The starting design is a 68-residue minibinder that lays three strands and a helix against a bacterial HotDog ACOT-type domain-containing protein. All structures and effects described here come from computation, not from experiment.

Target sequence: MKPQESEVVNTYIIQPPQTNAHGTAFGGQIMAWMDETAAIAALRFCKTLCVTVSVDRVQFTKPIKMGYILIMKARVNHTGKTSMEVGVRICSEDPITGFRQHSLTGYLTFVAVDANGKSTEVPAIEIDSADDKRRYDQAEKRRAVRLAERK

Starting binder: MYTLDDFEFELSPFELEDGTTVYIIMARNPSNPRILPRILVYPAKKYDPELYEIGKKIIVKIINELEK

A model of the two together, with the target as the first chain:
């Protein structure tokens, strides 16, 4: 399975219920959308039930204002036997000027499961381009850190 | 150990660009915000209430395995 076959683009508009008193989007809402977008990419890749098992720590360094457009792009970077790492790139866009700005990139881990909740194998990932290899190698480093922290 | 009653569940349909509908089950523990939300995703042509109930049980099972 090629990584680009798992690509998902979701677009959200920041509305008042998703913002604090200063008109800035809640980080929890952005995390939920990130998880949803990533989950669809994981599903497209493994074509079976899959569950989020971890989210790498994310820092929201740039506030995203009410009325802005959030563009989330997700794809599978790496596979283990039953697991997938999905990267999500988040850009914000001023709908009046069209100005776009990269806000953050998050990484989520999913596991494919059967109807009993038991782990199942995922398709082998096909690494073709240099960009695919870069994403794969970086994901391998992140996975090694996650595994070391579980000790 | 967590049970179903420890979580709030939400079911959301998503329509993909090719017309495929996927169903997303999100679980949240309102009493312990340190428990991250969990999402289970399944492709279905129509809503299946039995699969929703199975999905809730799978999510809780996995949360308990991860929190050991």
């Amino acid at each position: 399975m090629k990584p680009q076959e798992s690509e998902v683009v979701n677009t959200y508009i920041i509305q008042p219920p998703q913002t604090n008193a200063h008109g800035t989007a809640f980080g929890g809402q952005i995390m939920a959308w990130m998880d949803e977008t990533a989950a669809i990419a994981a599903l497209r890749f493994c074509k079976t039930l899959c569950v989020t098992v971890s989210v790498d720590r994310v820092q929201f360094t740039k506030p995203i204002k009410m009325g802005y457009i959030l563009i989330m792009k997700a794809r599978v970077n790496h596979t283990g036997k039953t697991s997938m790492e999905v990267g999500v790139r988040i850009c914000s866009e001023d709908p009046i000027t069209g100005f776009r700005q990269h806000s953050l990139t998050g990484y989520l881990t999913f596991v494919a499961v059967d109807a009993n909740g038991k782990s199942t194998e995922v398709p082998a990932i096909e690494i073709d381009s240099a960009d695919d290899k870069r994403r794969y190698d970086q994901a391998e480093k992140r996975r090694a850190v996650r595994l070391a922290e579980r000790k | 150990m967590y049970t179903l009653d420890d979580f709030e569940f939400e079911l959301s349909p998503f329509e993909l660009e090719d017309g495929t509908t996927v169903y997303i089950i999100m679980a949240r523990n309102p009493s312990n915000p340190r428990i991250l939300p969990r999402i289970l995703v399944y492709p279905a042509k129509k809503y299946d209430p039995e699969l929703y109930e199975i999905g809730k049980k799978i999510i809780v099972k996995i949360i308990n395995e991860l929190e050991k």

The binder's third strand runs alongside a target strand, making backbone hydrogen bonds from Ile39 to the target's Thr52 and from Val41 to its Cys50. The binder's strands also cover a target helix bearing Ala32, Asp35, Glu36, Ala39, Ile40 and Leu43. The binder's own helix rests on the target's Val51 and Val53 and on the loop from Ala115 to Gly117. Every swap is made in the binder and judged against the current lead, the best design up to that point.

The first round tries L16F + P37E. Leu16, on the first strand, lies against the target's Ile40, while Pro37, in a loop, only grazes the target's Asp35. The variant ranks far worse, and no reliable pose emerges. A glutamate near Asp35 could be repelled, or the phenylalanine could be too bulky, but the pair leaves the cause open.

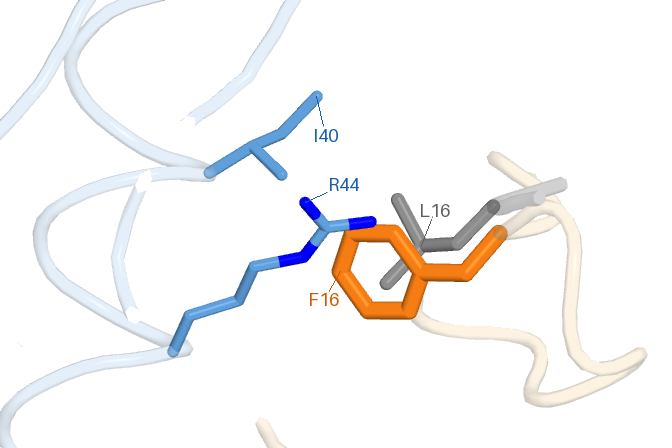
L16F near the target's Ile40 and Arg44, with the old side chain in gray, the new one in orange and target residues in blue. Here and below, any dashes link polar atoms that lie close in one sampled model; the text goes by what most predictions agree on, which may be fewer bonds.

Next comes L40V, at a third-strand leucine that touches the target's Val51. Predicted binding is impaired. Valine still reaches Val51, and the binder's Pro43 picks up the target's Thr48, but the shorter side chain probably fills the space less well.

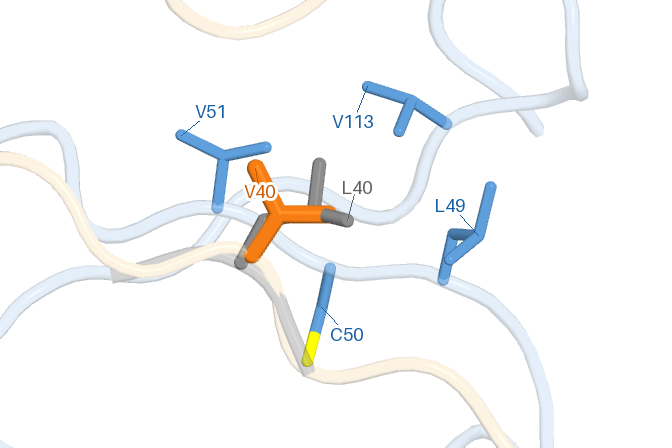
L40V with the target's Leu49, Cys50, Val51 and Val113.

V22D changes a second-strand valine that rests on the target's Leu43. It ranks far worse, and the binder cannot be placed with confidence. A charge pressed against leucine would lose water without gaining a partner, and aspartate also tends to suit strands poorly.

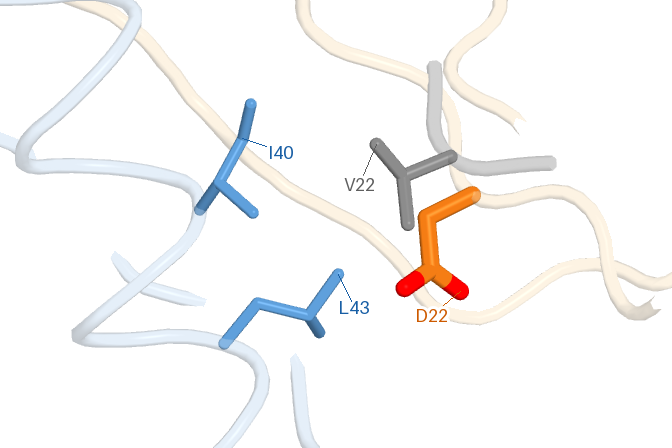
V22D beside the target's Ile40 and Leu43.

Phe14, on the first strand, covers the target's Glu36 and Ile40, and F14G removes its side chain. This ranks worse and leaves the pose uncertain. The likely costs are the lost nonpolar cover and a more flexible strand.

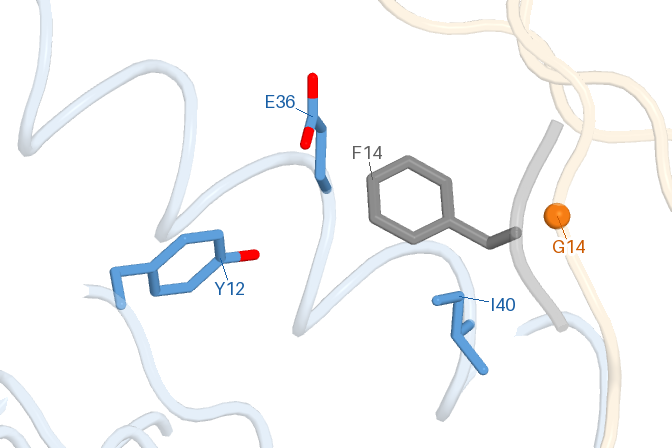
F14G with the target's Tyr12, Glu36 and Ile40.

L40R returns to the leucine that meets the target's Val51. The swap is predicted to impair binding severely, with no trustworthy pose to inspect. A long, charged side chain is presumably a poor match for this nonpolar spot.

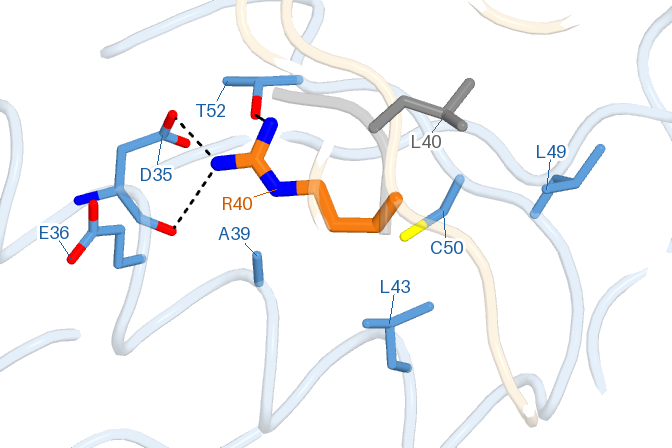
L40R with target residues including Ala39, Leu43, Leu49, Cys50 and Thr52.

V22I + I62L alters the valine on the target's Leu43 and a helix isoleucine on the target's Val51. The pair ranks worse, and its placement is unresolved. Both swaps keep the nonpolar character, so size or branching may matter at one or both sites.

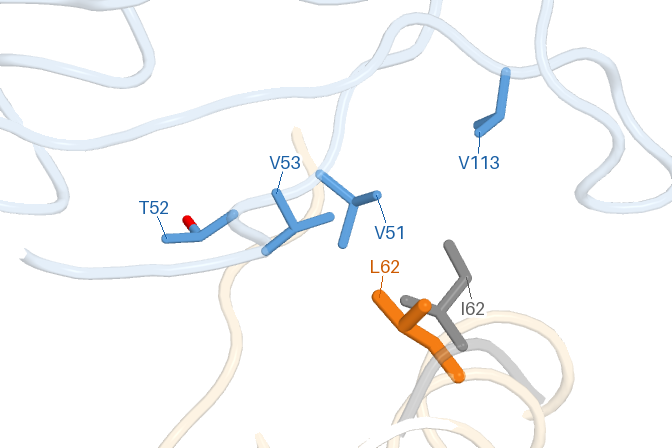
I62L near the target's Val51, Thr52, Val53 and Val113.

In I24E + I39L, the old Ile24 lies on the target's Glu36 and Ile40. Ile39 touches the target's Asp35 and Glu36 while pairing with its Thr52. The ranking is far worse, with no dependable pose. Placing glutamate beside Glu36 is a plausible problem, though the leucine may contribute too.

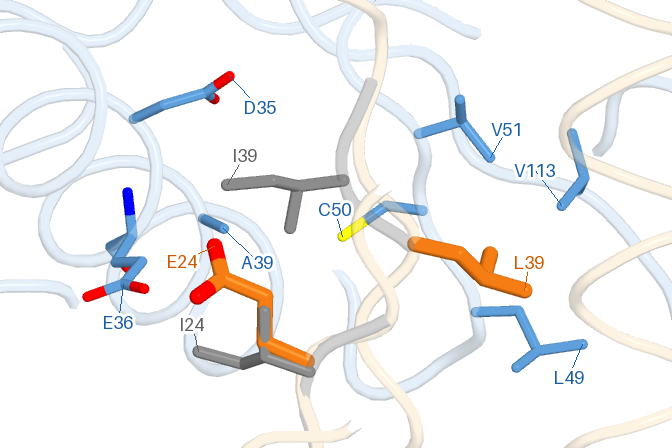
I24E + I39L, overlaid on the earlier design's pose, with target residues including Asp35, Glu36 and Ala39.

V41A + P43M edits two third-strand residues. Val41 touches the target's Ala39 and Leu43 and pairs with its Cys50, and Pro43 also touches Leu43. The ranking is essentially unchanged, so the current lead stays. Both new side chains meet Leu43 and the Cys50 bond survives, but contacts with the target's Ala39 and Leu49 drop away. Meanwhile the binder's Arg38 bonds to the backbone of the target's Val53, and the binder's Ile39 adds a backbone hydrogen bond to the target's Thr52. These gains and losses may cancel.

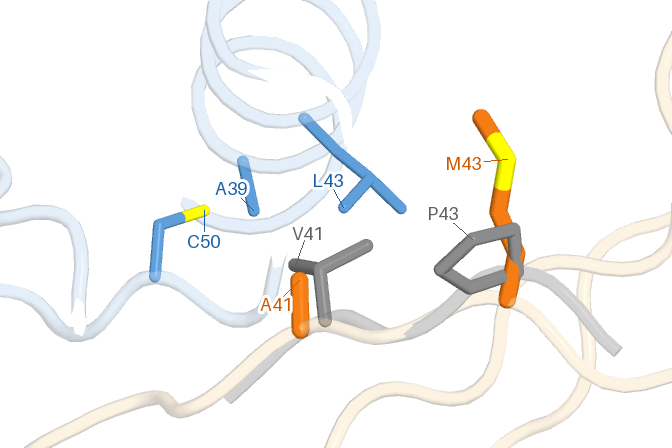
V41A + P43M with the target's Ala39, Leu43 and Cys50.

L16R + I39S replaces the leucine on the target's Ile40 and the isoleucine beside its Asp35 and Glu36. It ranks worse and yields no convincing pose. Both sites lose nonpolar packing, and either loss could be responsible.

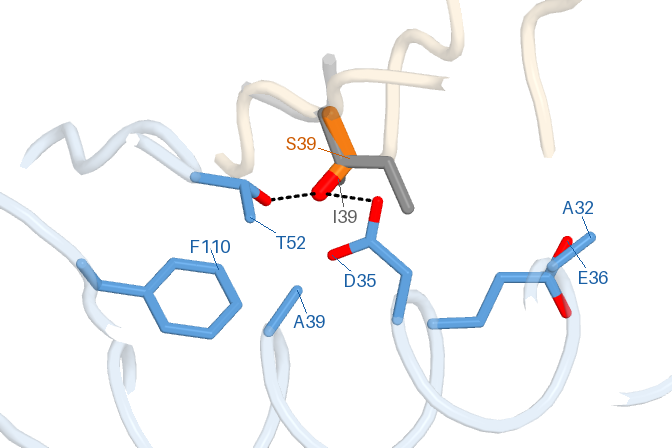
I39S with target residues including Asp35, Glu36, Ala39 and Thr52.

V41L + I58F enlarges the valine facing the target's Ala39 and Leu43, along with a helix isoleucine that sits on the target's Ala115 and Gly117. Binding is predicted to suffer badly, and the model settles on no clear arrangement. Crowding at either site is a reasonable guess.

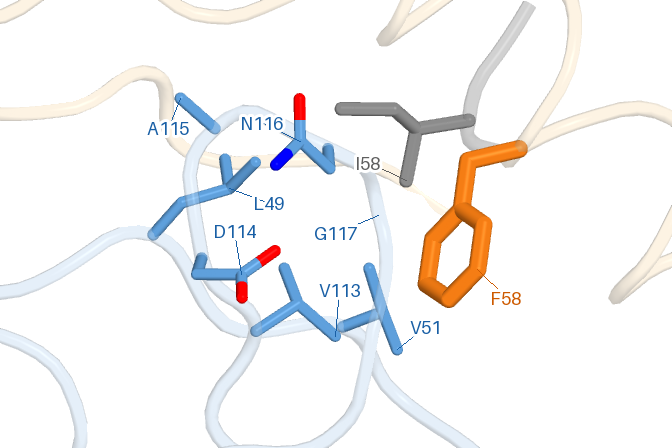
I58F near the target's Val51 and its loop from Val113 to Gly117.

The following round is M26R + V41A. Met26, on the second strand, touches the target's Ala32 and Glu36, and Val41 again starts against its Ala39 and Leu43. This combination ranks better and becomes the current lead. Arg26 forms salt bridges with the target's Asp35 and Glu36, and it both touches Ala32 and bonds to its backbone. Ala41 keeps the valine's contacts, while the binder's Ile39 lets go of Glu36.

The added backbone bonds to the target's Val53 and Thr52, seen with V41A + P43M, reappear, hinting that alanine lets the strands sit closer. Arginine is a natural fit for the acidic patch, but neither swap is tested alone, so the credit belongs to the pair.

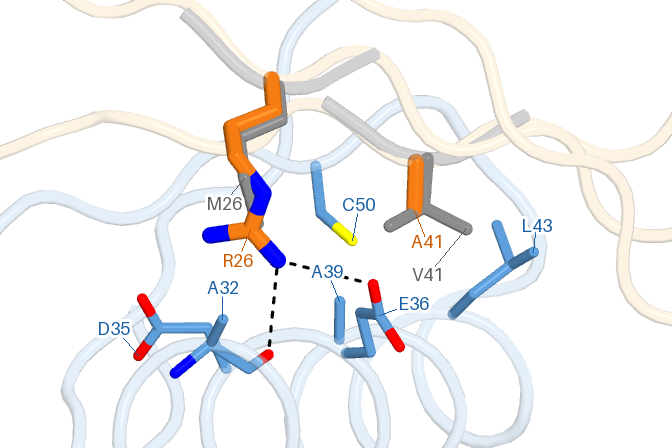
M26R + V41A with the target's Ala32, Asp35, Glu36, Ala39, Leu43 and Cys50.

I39T acts on an isoleucine that now touches the target's Asp35 and Ala39 and pairs with its Thr52. The swap is predicted to improve binding and is carried forward. Thr39 keeps the Ala39 contact and the strand pairing, and adds a hydrogen bond to Asp35. The binder's Arg38 gains contact with Thr52, although its Ile24 slips off the target's Glu36 and Ile40. Threonine probably works by combining a hydroxyl with the branched shape that suits a strand. Serine, tried only alongside L16R, has the hydroxyl without the branching.

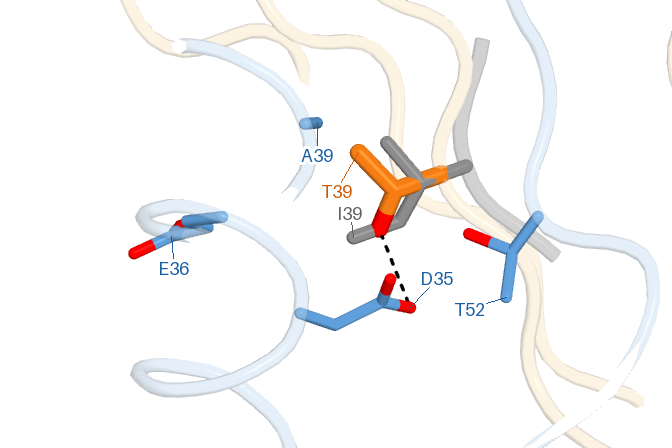
I39T with the target's Asp35, Glu36, Ala39 and Thr52.

A41R + L66I changes the alanine facing the target's Ala39 and Leu43, plus a helix leucine on the target's Val53. The result ranks far worse and has no credible pose. There may be too little room for arginine in the alanine's place, though a cost from the isoleucine cannot be excluded.

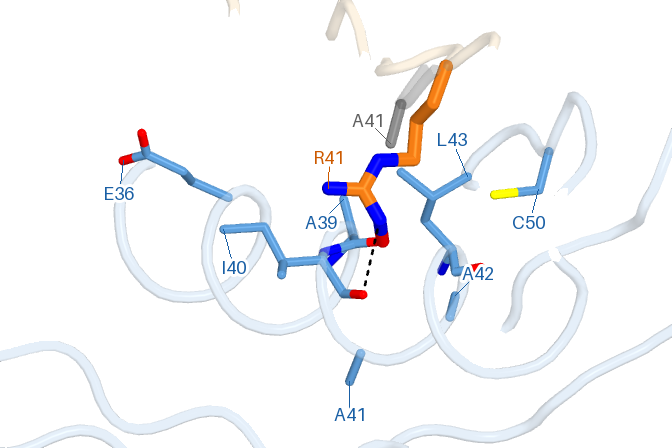
A41R with target residues including Ala39, Ile40, Leu43 and Cys50.

L36T + L40I involves a loop leucine that, in the current lead, lies on the target's Ser54 and Val55, and the strand leucine on its Val51. A steep decline in predicted binding follows. Thr36 makes no lasting contact, while Ile40 touches the target's Leu49 and Val51. The binder's Arg38 and Thr39 lose their packing against the target's Thr52 and Ala39, respectively, although the binder's Glu17 gains a salt bridge to the target's Arg44. Threonine may be too short to anchor the loop, and isoleucine's branching may shift the strand.

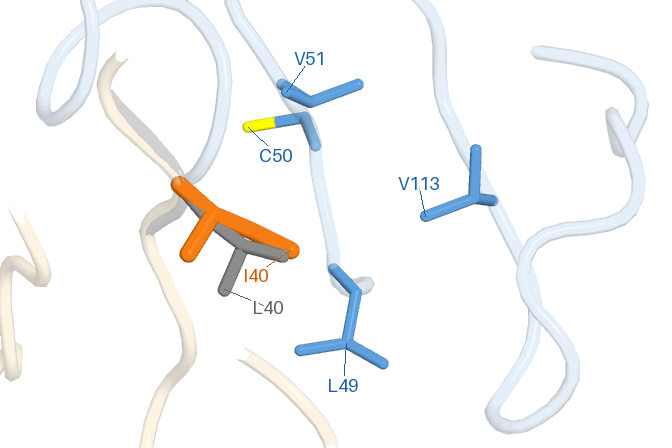
L40I with the target's Leu49, Cys50, Val51 and Val113.

In R38F + A41G, Arg38 starts out against the target's Thr52, hydrogen bonded to the backbone there and at Val53. Ala41 touches the target's Ala39 and Leu43. The variant ranks far worse. Phe38 merely brushes Thr52, and Gly41 retains only the backbone bond to the target's Cys50. The binder's Arg26 also loses its salt bridge to the target's Asp35, and its Leu36 leaves the target's Ser54 and Val55. Both swaps remove interactions, and together they seem to loosen the wider interface.

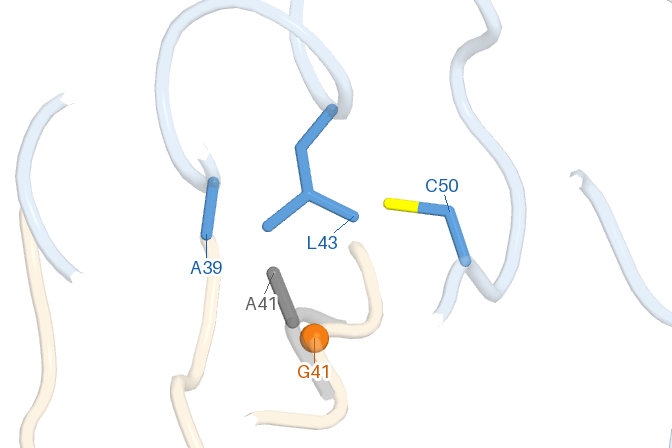
A41G with the target's Ala39, Leu43 and Cys50.

L40Q puts an amide in place of the leucine on the target's Val51. This is predicted to impair binding sharply. Gln40 still touches Val51, and the binder's Ile24 and Glu17 pick up contacts with the target helix, while its Arg38 stops packing against the target's Thr52. The contacts alone do not explain so large a fall. Taken with the valine, arginine and isoleucine variants, it suggests that the site needs both leucine's shape and its nonpolar surface.

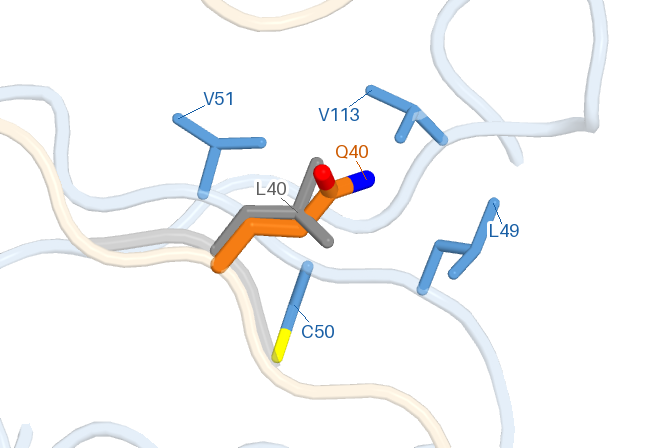
L40Q with the target's Leu49, Cys50, Val51 and Val113.

L36M + P43Q changes the loop leucine on the target's Ser54 and Val55 and the proline on its Leu43. The pair ranks better and takes over as the current lead. Met36 keeps both contacts, Gln43 hardly reaches Leu43, and the binder's Lys61 gains contact with the target's Gly117. Flexible methionine may settle more comfortably, or removing proline may relax the strand, but the effects cannot be separated.

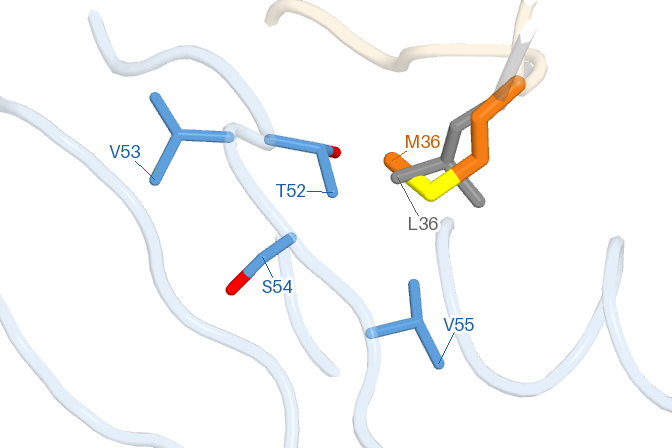
L36M with the target's Thr52, Val53, Ser54 and Val55.

That design is the best overall. It carries M26R + L36M + I39T + V41A + P43Q, ranks far better than the start and has a confidently predicted interface.

Final binder: MYTLDDFEFELSPFELEDGTTVYIIRARNPSNPRIMPRTLAYQAKKYDPELYEIGKKIIVKIINELEK

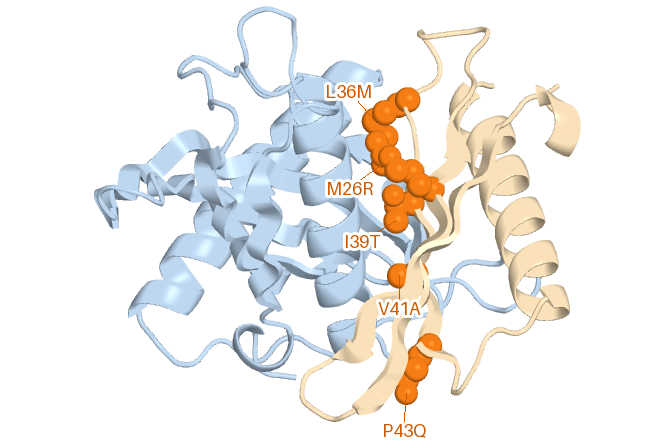
The whole final complex, with the target in pale blue, the binder in pale orange and the side chains that differ from the start as orange spheres.

For this target, the predictions favor a binder strand paired with the target's Cys50 and Thr52, with carefully sized side chains along it. Binder position 40 does best as leucine, against the target's Leu49 and Val51. Position 41 suits a small alanine facing the target's Ala39 and Leu43. Polar groups belong where they have partners: the binder's Arg26 and Thr39 at the target's Asp35, and its Arg38 at the backbone of the target's Thr52 and Val53. In the best design, the binder's Glu17 also pairs with the target's Arg44.

Around that core, the favored design keeps nonpolar cover. The binder's Phe14, Leu16, Val22 and Ile24 shield the target's Ile40 and Leu43. Its Met36 reaches the target's Ser54 and Val55, and its Ile58, Ile62 and Leu66 lie on the target's Ala115, Val51 and Val53.

The single swaps argue against an acid at binder position 22, glycine at 14, and a shorter, polar or charged residue at 40. With less certainty, the paired swaps warn against bulk or glycine at 41, a short side chain at 36, losing the arginine at 38, and placing acids near the target's Asp35 and Glu36.